The target was a DUF4406 domain-containing protein from Methanobrevibacter sp.

Target sequence: MSKLKIMLSRPMKGKTKTEIDKDTNEMANLIFDYYGEATYDIMSSIVEDHTEKSELECFSESIFFMSQADMLAMGHGWENSRGCKLEHEIAKAYNVPIIYLDDIKKELCE

Starting nanobody, numbered sequentially along the chain: QVQLVESGGGLVQVGGSLRLSCVVSGSVSNILIMGWYRQAPGKRREMVADILSDGSTSYAGSVKGRFTISRDNAKKTSYLQMNNVKPEDTGVYYCRLLDRFEYWGQGTQVTVSS

In silico complex, binder last:
């Protein structure tokens, strides 16, 4: 049985690798709490090659990644990130389901 | 083909200690986040501990001060040292790796007996 592929969209510009890892871990934990361990796979881009690629090249890889995903998960602060906003607009335009992890976090705390 | 193999589970007396290991095999480019989760009978799987690539850690409140997560990047291994164990620590312990994708081990049983 194929697991649901969830692509993470989170702000990365101006953040250290440690900050990105912490955000990524928080997003993964929220998805786990909401969907359970058996129902999904996380798709998280790794920043290892950023120094060699243009911003547009990195974004094109992100869109290719999205084409492999079943849904897009928006991380905290996505509304203030150019890349996240563009990913969000593409997901809307191409009918990729979107979940908002800030909303899920509030739901799980209730 | 990434595989996570847990070991070190078993029976332990209340107040005792146990050390769990999780070895990552297969081709991973960067091991960002390693963690341990557990599932007690009749309960949801819950986070126990996470360790980031820079060594920073976080713990569930119920295990803080008793459990320690560590990692050996050269061996692609994470460890969970469980000290002063309690009956509520009984459950299946799962290793988690978050790299480009999220991976889970098959779990190792820990049973705390009085």
């Amino acid at each position: 049985m194929s697991k649901l592929k969830i692509m993470l969209s989170r702000p990365m510009k101006g953040k250290t690798k440690t900050e990105i890892d912490k955000d990524t871990n928080e997003m993964a934990n929220l998805i786990f709490d909401y969907y359970g361990e058996a129902t999904y796979d996380i798709m998280s881009s790794i920043v290892e090659d950023h120094t060699e690629k243009s911003e547009l090249e990195c974004f094109s890889e992100s869109i290719f990644f999205m084409s492999q995903a079943d849904m897009l998960a928006m991380g905290h602060g996505w509304e203030n990130s150019r890349g996240c906003k563009l990913e969000h607009e593409i997901a809307k335009a191409y009918n990729v389901p979107i979940i908002y992890l800030d909303d899920i976090k509030k739901e799980l705390c209730e | 083909q990434v595989q996570l193999v847990e070991s070190g589970g078993g029976l332990v007396q209340v107040g005792g200690s146990l050390r769990l290991s999780c070895v990552v095999s297969g081709s991973v480019s960067n091991i960002l986040i390693m963690g341990w989760y557990r599932q007690a009978p009749g309960k949801r799987r819950e986070m126990v501990a996470d360790i980031l690539s820079d060594g920073s850690t976080s713990y569930a409140g119920s295990v803080k001060g008793r459990f320690t997560i560590s990692r050996d990047n050269a061996k692609k291994t994470s460890y969970l040292q469980m000290n002063n164990v309690k009956p509520e620590d009984t459950g299946v312990y799962y290793c988690r790796l978050l790299d480009r994708f999220e991976y889970w081990g098959q779990g190792t049983q820990v049973t705390v007996s009085s």

Every structure and every effect on binding described here was computed by a structure prediction model, and none was measured.

The first design combined p.Asn30Asp in CDR1 with p.Glu102Asp in CDR3, and its predicted affinity was higher than that of the starting nanobody. Binder Glu102 had hydrogen-bonded to target Tyr40 and rested against Ile42. The shorter Asp102 lay against target Asp41 and Ile42 and formed a backbone-to-backbone hydrogen bond with Ile42. Binder Asn30 had only grazed the target, and Asp30 put a negative charge near target Glu48. Binder Arg96 also lost its hydrogen bonds to target Asn25 and Asn29. Pairing with the target strand may have outweighed these costs, although neither swap was tested alone. This design became the parent, the best so far and the basis for further swaps.

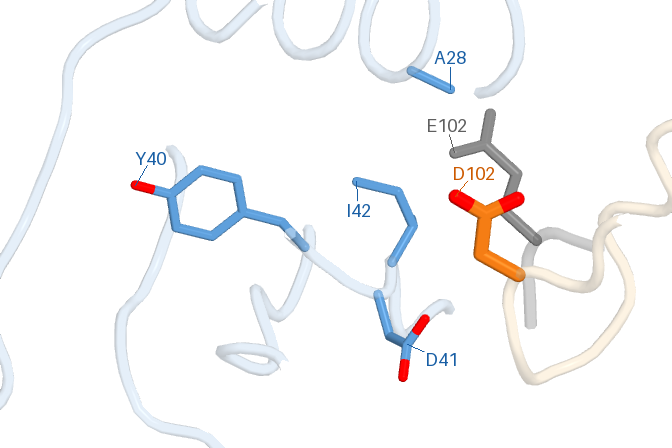
Binder p.Glu102Asp beside target Tyr40, Asp41 and Ile42, with the old side chain in gray, the new one in orange and target residues in blue. The close-ups each come from a single predicted structure, whose polar contacts are dashed; the description keeps to bonds found in a majority of the models.

The next design carried p.Asp54Ala in CDR2 and was strongly disfavored by the calculation. Binder Asp54 had touched and hydrogen-bonded to target Thr18, and the variant could not be placed reliably on the target. Alanine is shorter and has no polar side chain, so the loop probably lost a foothold on the helix.

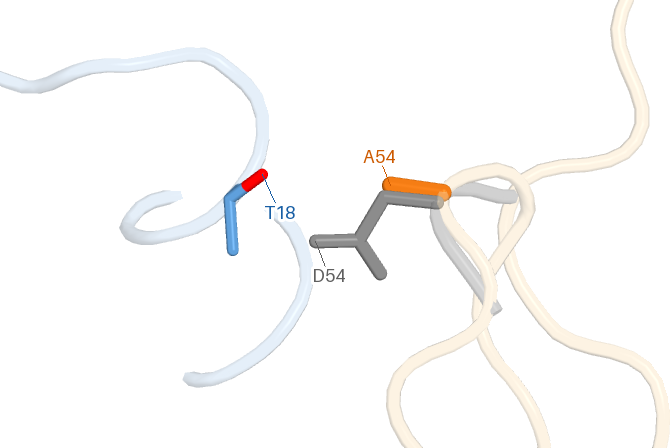
Binder p.Asp54Ala beside target Thr18, overlaid on the parent's pose.

With p.Ser29Asp in CDR1 and p.Ser56Lys in CDR2, predicted affinity was far lower. Binder Ser29 had made no consistent contact, and Ser56 had only brushed target Lys22. A lysine there might have been repelled by Lys22, but no dependable complex emerged and the old contacts explained little.

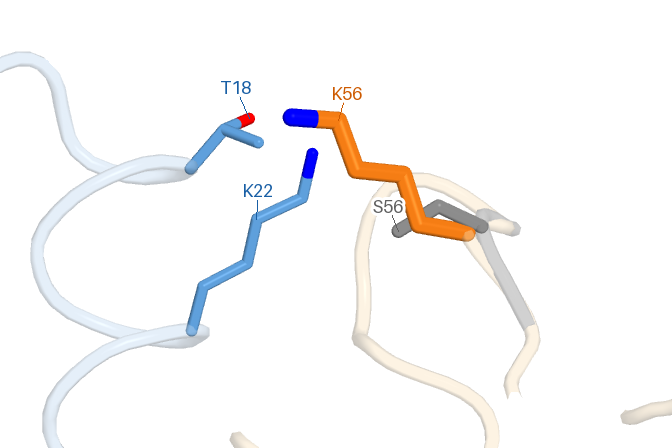
Binder p.Ser56Lys near target Thr18 and Lys22, overlaid on the parent's pose.

The CDR3 pair p.Leu98Asn and p.Phe101Met was heavily disfavored. Binder Leu98 had rested against target Thr24 and Ile42, and Phe101 against Met43 and Phe65. Asparagine made one site polar, while methionine replaced a rigid ring with a flexible chain at the other. Either could have weakened this largely nonpolar contact, and the binding mode became uncertain.

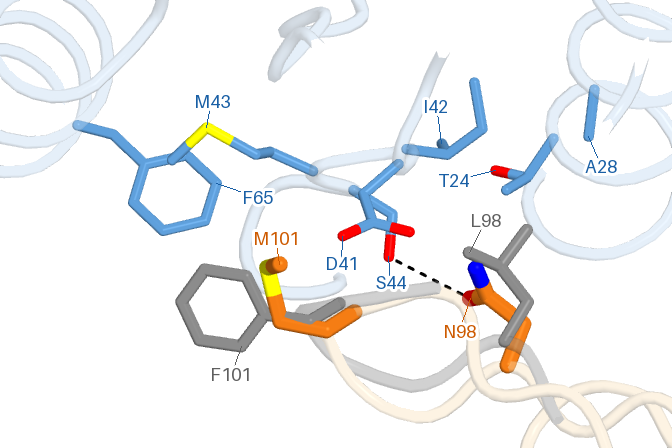
Binder p.Leu98Asn and p.Phe101Met near target Thr24, Ile42, Met43 and Phe65.

Combining p.Leu32Tyr in CDR1 with p.Arg96Trp in CDR3 lowered predicted affinity sharply. Binder Leu32 had contacted target Asp21 and Ile46, whereas Arg96 had lain loosely beside Ala28, Asn29, Phe32 and Ile42. Both swaps introduced aromatic rings, and one removed a positive charge. Without a reliable model of the complex, their effects could not be separated.

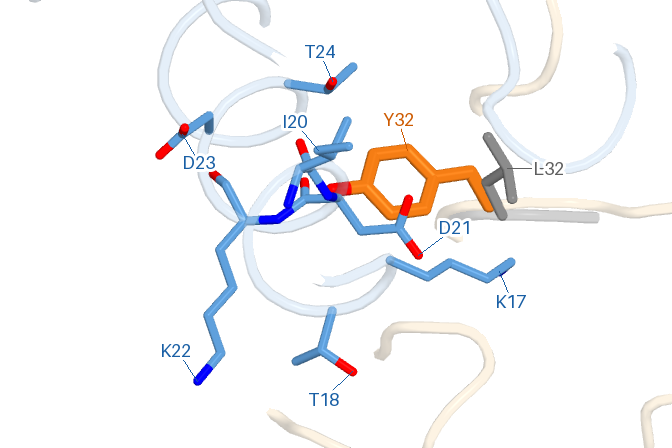
Binder p.Leu32Tyr near target Lys17, Asp21 and Thr24, overlaid on the parent's pose.

The single swap p.Leu98Phe gave a lower predicted affinity than the parent. Binder Phe98 met the same target residues as leucine, Thr24 and Ile42, so the contacts did not account for the decline. The larger, flat ring may have fitted this site less well than a branched aliphatic chain.

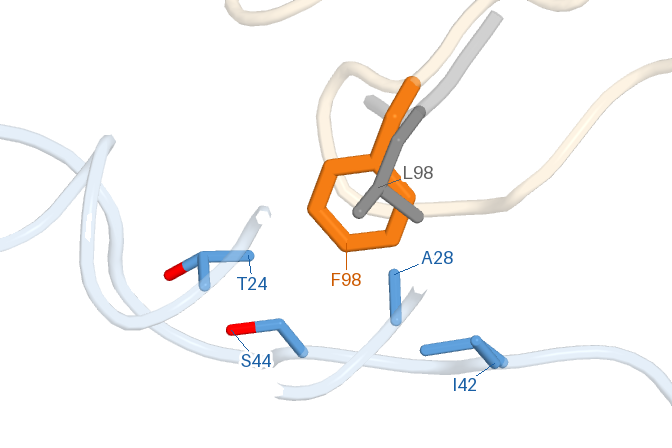
Binder p.Leu98Phe beside target Thr24 and Ile42.

A design with p.Ile33Trp in CDR1 was favored by the calculation. Binder Ile33 had lain against target Thr24 and Asn25. Trp33 covered Asn25 and Ala28 and hydrogen-bonded through its backbone to Asp21. Binder Ser53 also gained a backbone hydrogen bond to target Asp21, and framework Arg44 gained a bond to the backbone of target Phe32, while binder Gln39 lost its bond to target Glu37. The broad indole probably covered the helix face better, as the small Ala28 left room for it. This design became the parent.

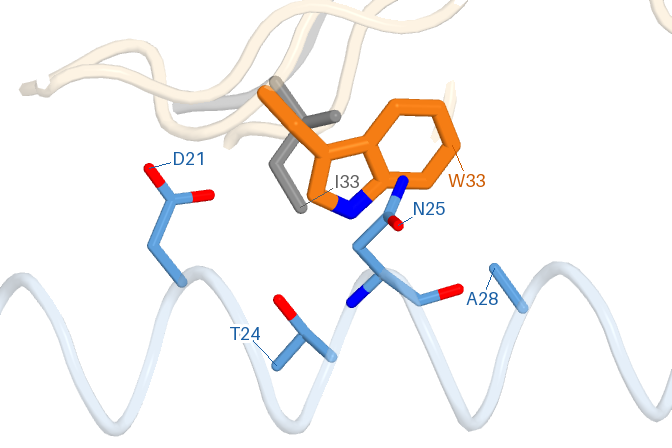
Binder p.Ile33Trp beside target Asp21, Thr24, Asn25 and Ala28.

For p.Arg96Ser together with p.Asp102Leu, predicted affinity fell far below the parent's. Binder Arg96 had been only loosely in contact, but Asp102 had hydrogen-bonded to the backbone of target Ile42 through both its main chain and its side chain. Leucine removed the like charge near target Asp41 but could not supply the side-chain bond. No trustworthy pose remained, and either swap could have been responsible.

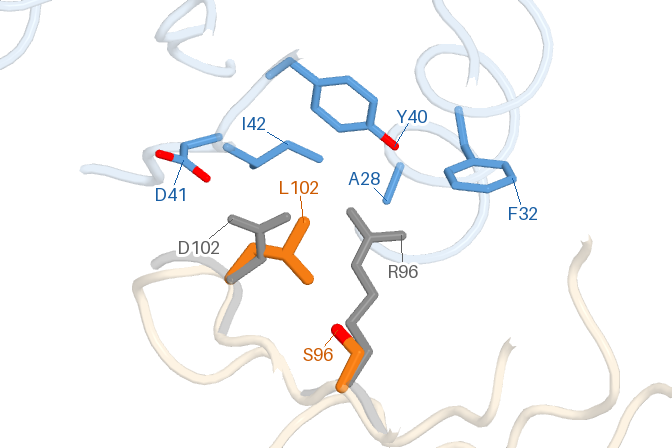
Binder p.Arg96Ser and p.Asp102Leu near target Phe32, Asp41 and Ile42, overlaid on the parent's pose.

The CDR2 swap p.Leu52Ser was strongly disfavored. Binder Leu52 had nestled against target Asp21, Lys22 and Asn25, and the serine variant had no well-defined position on the target. Although these target residues are polar, their carbon atoms offer a packing surface that serine was probably too small to cover.

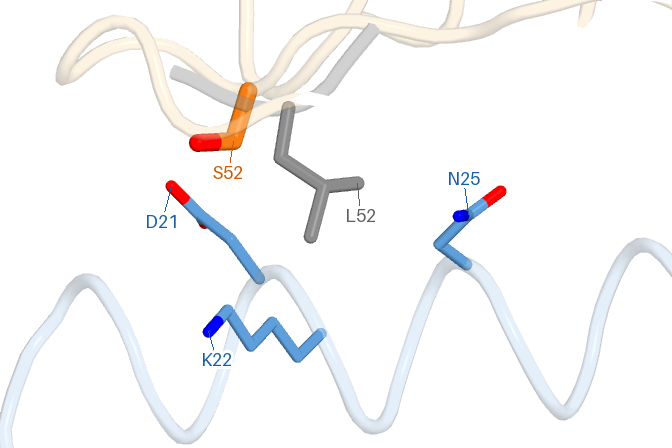
Binder p.Leu52Ser beside target Asp21, Lys22 and Asn25.

When p.Arg96Leu was paired with p.Asp99Thr in CDR3, predicted affinity was much lower. Binder Arg96 had only skimmed target Ala28, Phe32, Tyr40 and Ile42, and Asp99 had no stable partner, so direct contacts did not explain why the complex became uncertain. Every design so far that replaced Arg96 had fared badly, suggesting a role in loop shape or charge balance, but each had included a second swap.

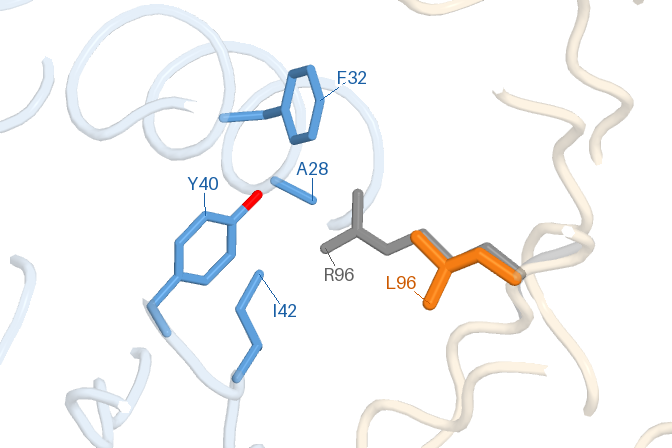
Binder p.Arg96Leu near target Ala28, Phe32, Tyr40 and Ile42, overlaid on the parent's pose.

The design bearing p.Leu52Lys and p.Leu98Thr was also heavily disfavored by the calculation. Lysine brought a positive charge to the site beside target Lys22, and threonine offered less nonpolar surface than Leu98 had presented to target Thr24. Both were plausible causes, but the model could not settle on a complex.

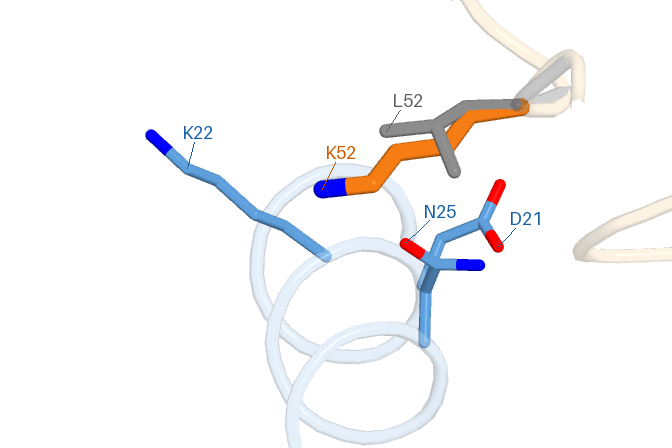
Binder p.Leu52Lys beside target Asp21, Lys22 and Asn25, overlaid on the parent's pose.

On its own, p.Leu98Asp reduced predicted affinity greatly. The contact of binder Leu98 with target Thr24 gave way to an unresolved binding mode. Burying a carboxylate at this site would probably be costly. Together with the asparagine, threonine and phenylalanine designs, this suggested a preference for a nonpolar side chain of leucine's size.

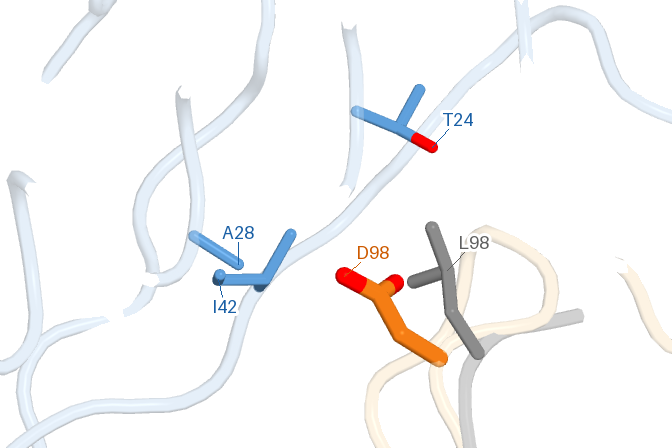
Binder p.Leu98Asp near target Thr24, Ala28 and Ile42, overlaid on the parent's pose.

The CDR1 swaps p.Asp30Gln and p.Leu32Tyr together raised predicted affinity. In the parent, binder Asp30 had formed a salt bridge with target Lys17, and neutral Gln30 made a hydrogen bond in its place. Binder Leu32 had lain against target Lys17 and Asp21, whereas Tyr32 only grazed Asp21. Binder Ile31 now contacted both, and Trp33 traded its backbone bond to Asp21 for packing. The gain may therefore have come from a reseated loop, and could not be assigned to either swap. Tolerance of Tyr32 here also pointed to p.Arg96Trp as the likelier problem in their earlier pairing, although the parent differed. This design became the parent.

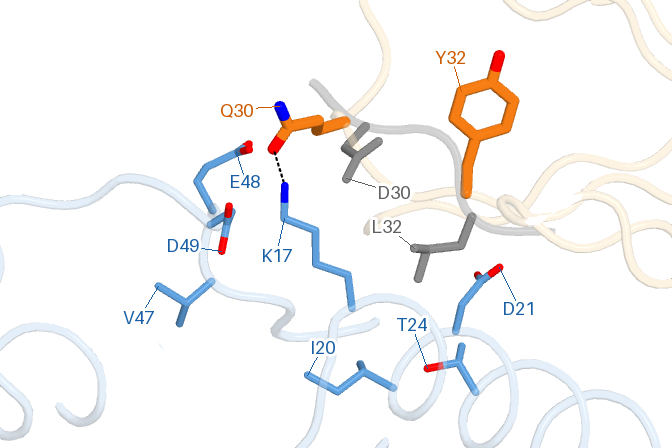
Binder p.Asp30Gln and p.Leu32Tyr near target Lys17, Asp21 and Glu48.

Introducing p.Trp33Leu and p.Arg100Gln left predicted affinity far lower, with no credible pose. Binder Trp33 had spanned target Asp21, Asn25 and Ala28, a stretch that leucine would cover less fully. Binder Arg100, in CDR3, had bonded to target Ser44 backbone to backbone, which glutamine could in principle also do. Loss of the indole was thus the simpler explanation, though it was not isolated.

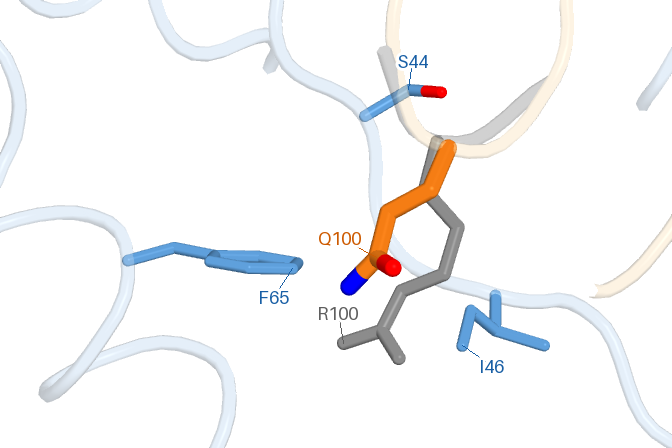
Binder p.Arg100Gln near target Ser44, Ile46 and Phe65.

The calculation disfavored the next design, p.Asp99Glu. Binder Asp99 had lightly touched target Ser44 and Ile46, and the longer Glu99 only brushed Ser44. Elsewhere, binder Phe101 gained contact with target Met43, while Gln30 lost its hydrogen bond to target Lys17. The local contacts explained little, and the cost may have been indirect.

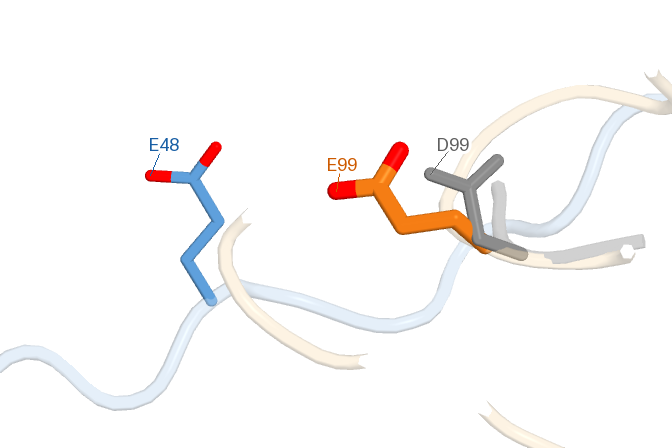
Binder p.Asp99Glu near target Glu48.

With p.Ile31Gln in CDR1, predicted affinity was lower. Binder Gln31 kept the contacts of isoleucine with target Lys17 and Asp21 and added a hydrogen bond to the Lys17 backbone. However, binder Gln30 lost its bond to Lys17, and Trp33 lost contact with Asp21. The new bond apparently did not make up for the disturbance to its neighbors.

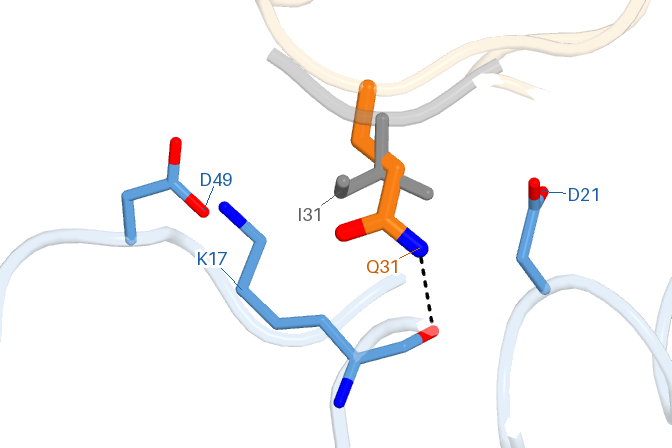
Binder p.Ile31Gln beside target Lys17 and Asp21.

The swaps p.Tyr32Leu and p.Trp33Ile, which restored the starting residues, were strongly disfavored. Binder Leu32 contacted target Ile46, and Ile33 returned to Thr24 and Asn25, giving up Asp21 and Ala28. Binder Ile31 lost its contacts with target Lys17 and Asp21, and Ser53 lost its backbone bond to Asp21. Hydrogen bonds gained from binder Tyr37 to target Asn29 and from binder Asp54 to target Thr18 did not compensate. The aromatic pair probably helped to seat CDR1 on the helix.

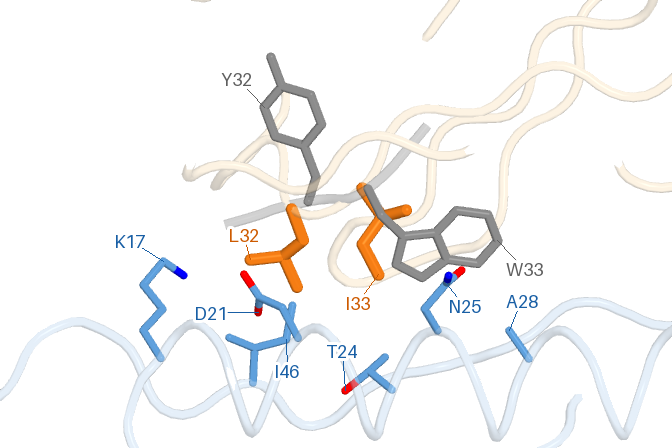
Binder p.Tyr32Leu and p.Trp33Ile near target Asp21, Thr24, Asn25, Ala28 and Ile46.

A design with p.Trp33Met and p.Asp102Tyr had much lower predicted affinity and could not be positioned with confidence. Methionine lacked the flat surface that Trp33 had laid on the target helix. Tyrosine may have crowded the site where binder Asp102 had paired with the backbone of target Ile42. Their separate contributions were unknown.

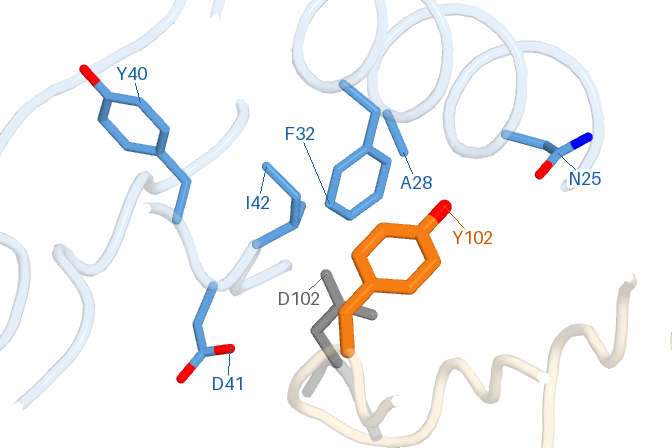
Binder p.Asp102Tyr near target Phe32, Tyr40, Asp41 and Ile42.

The swap p.Phe101Leu was disfavored by the calculation. Binder Phe101 had rested against target Phe65, whereas Leu101 lost that contact and only grazed Ile42. As with the earlier design containing methionine here, the result was consistent with a preference for an aromatic ring over a merely nonpolar chain.

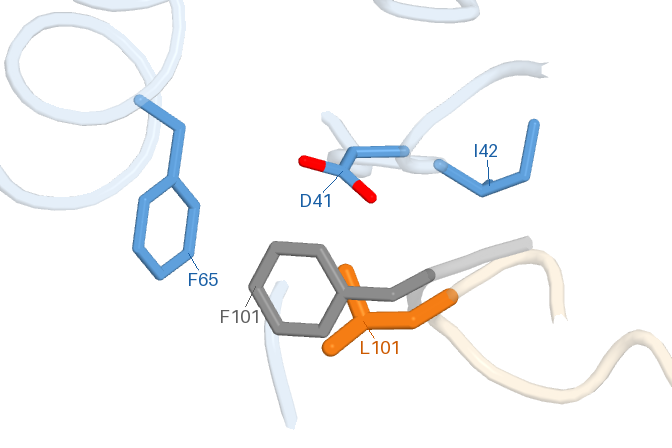
Binder p.Phe101Leu near target Asp41, Ile42 and Phe65.

The best design overall was the parent that emerged from p.Asp30Gln and p.Leu32Tyr. Relative to the starting nanobody, it carried p.Asn30Gln, p.Leu32Tyr, p.Ile33Trp and p.Glu102Asp. Its predicted affinity was far higher, and its interface was modelled with confidence.

Final nanobody: QVQLVESGGGLVQVGGSLRLSCVVSGSVSQIYWMGWYRQAPGKRREMVADILSDGSTSYAGSVKGRFTISRDNAKKTSYLQMNNVKPEDTGVYYCRLLDRFDYWGQGTQVTVSS

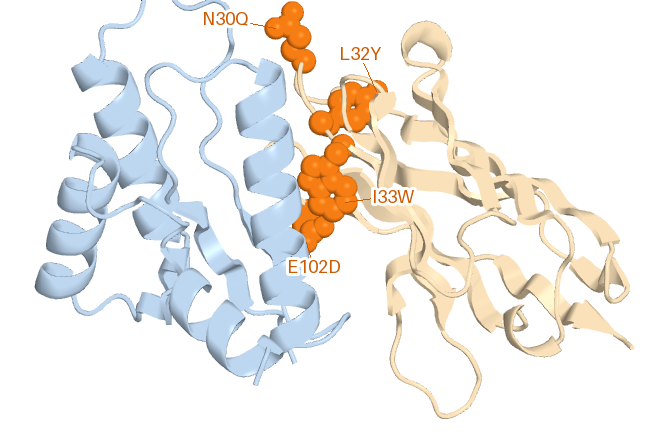
The whole final complex, with the target in pale blue, the binder in pale orange and side chains that differ from the start as orange spheres.

Along the target helix, the predictions favored a binder with a broad tryptophan at position 33 over Asp21, Asn25 and Ala28, nonpolar Ile31 against Lys17 and Asp21, and Leu52 against Lys22 and Asn25. Binder Gln30 and Tyr32 were favored as a pair, and Asp54 was preferred to alanine beside target Thr18. Binder Asp50 and Ser53 supplied hydrogen bonds to the helix, and framework Tyr37, Arg45 and Trp104 surrounded target Phe32, although none of these was varied.

In CDR3, the predictions favored leucine at 98 against target Thr24 and Ile42, an aromatic ring at 101 against target Phe65, and retention of Asp99. The best design also paired the backbones of binder Arg100 and Asp102 with target Ser44 and Ile42. The calculation argued against shrinking Trp33 or Leu52, placing charge or extra bulk at 98, and trading nonpolar contact at 31 for an added hydrogen bond. Less certainly, because the evidence came from paired swaps, it also argued against replacing Arg96, enlarging Asp102 to a hydrophobic residue, or placing lysine near target Lys22.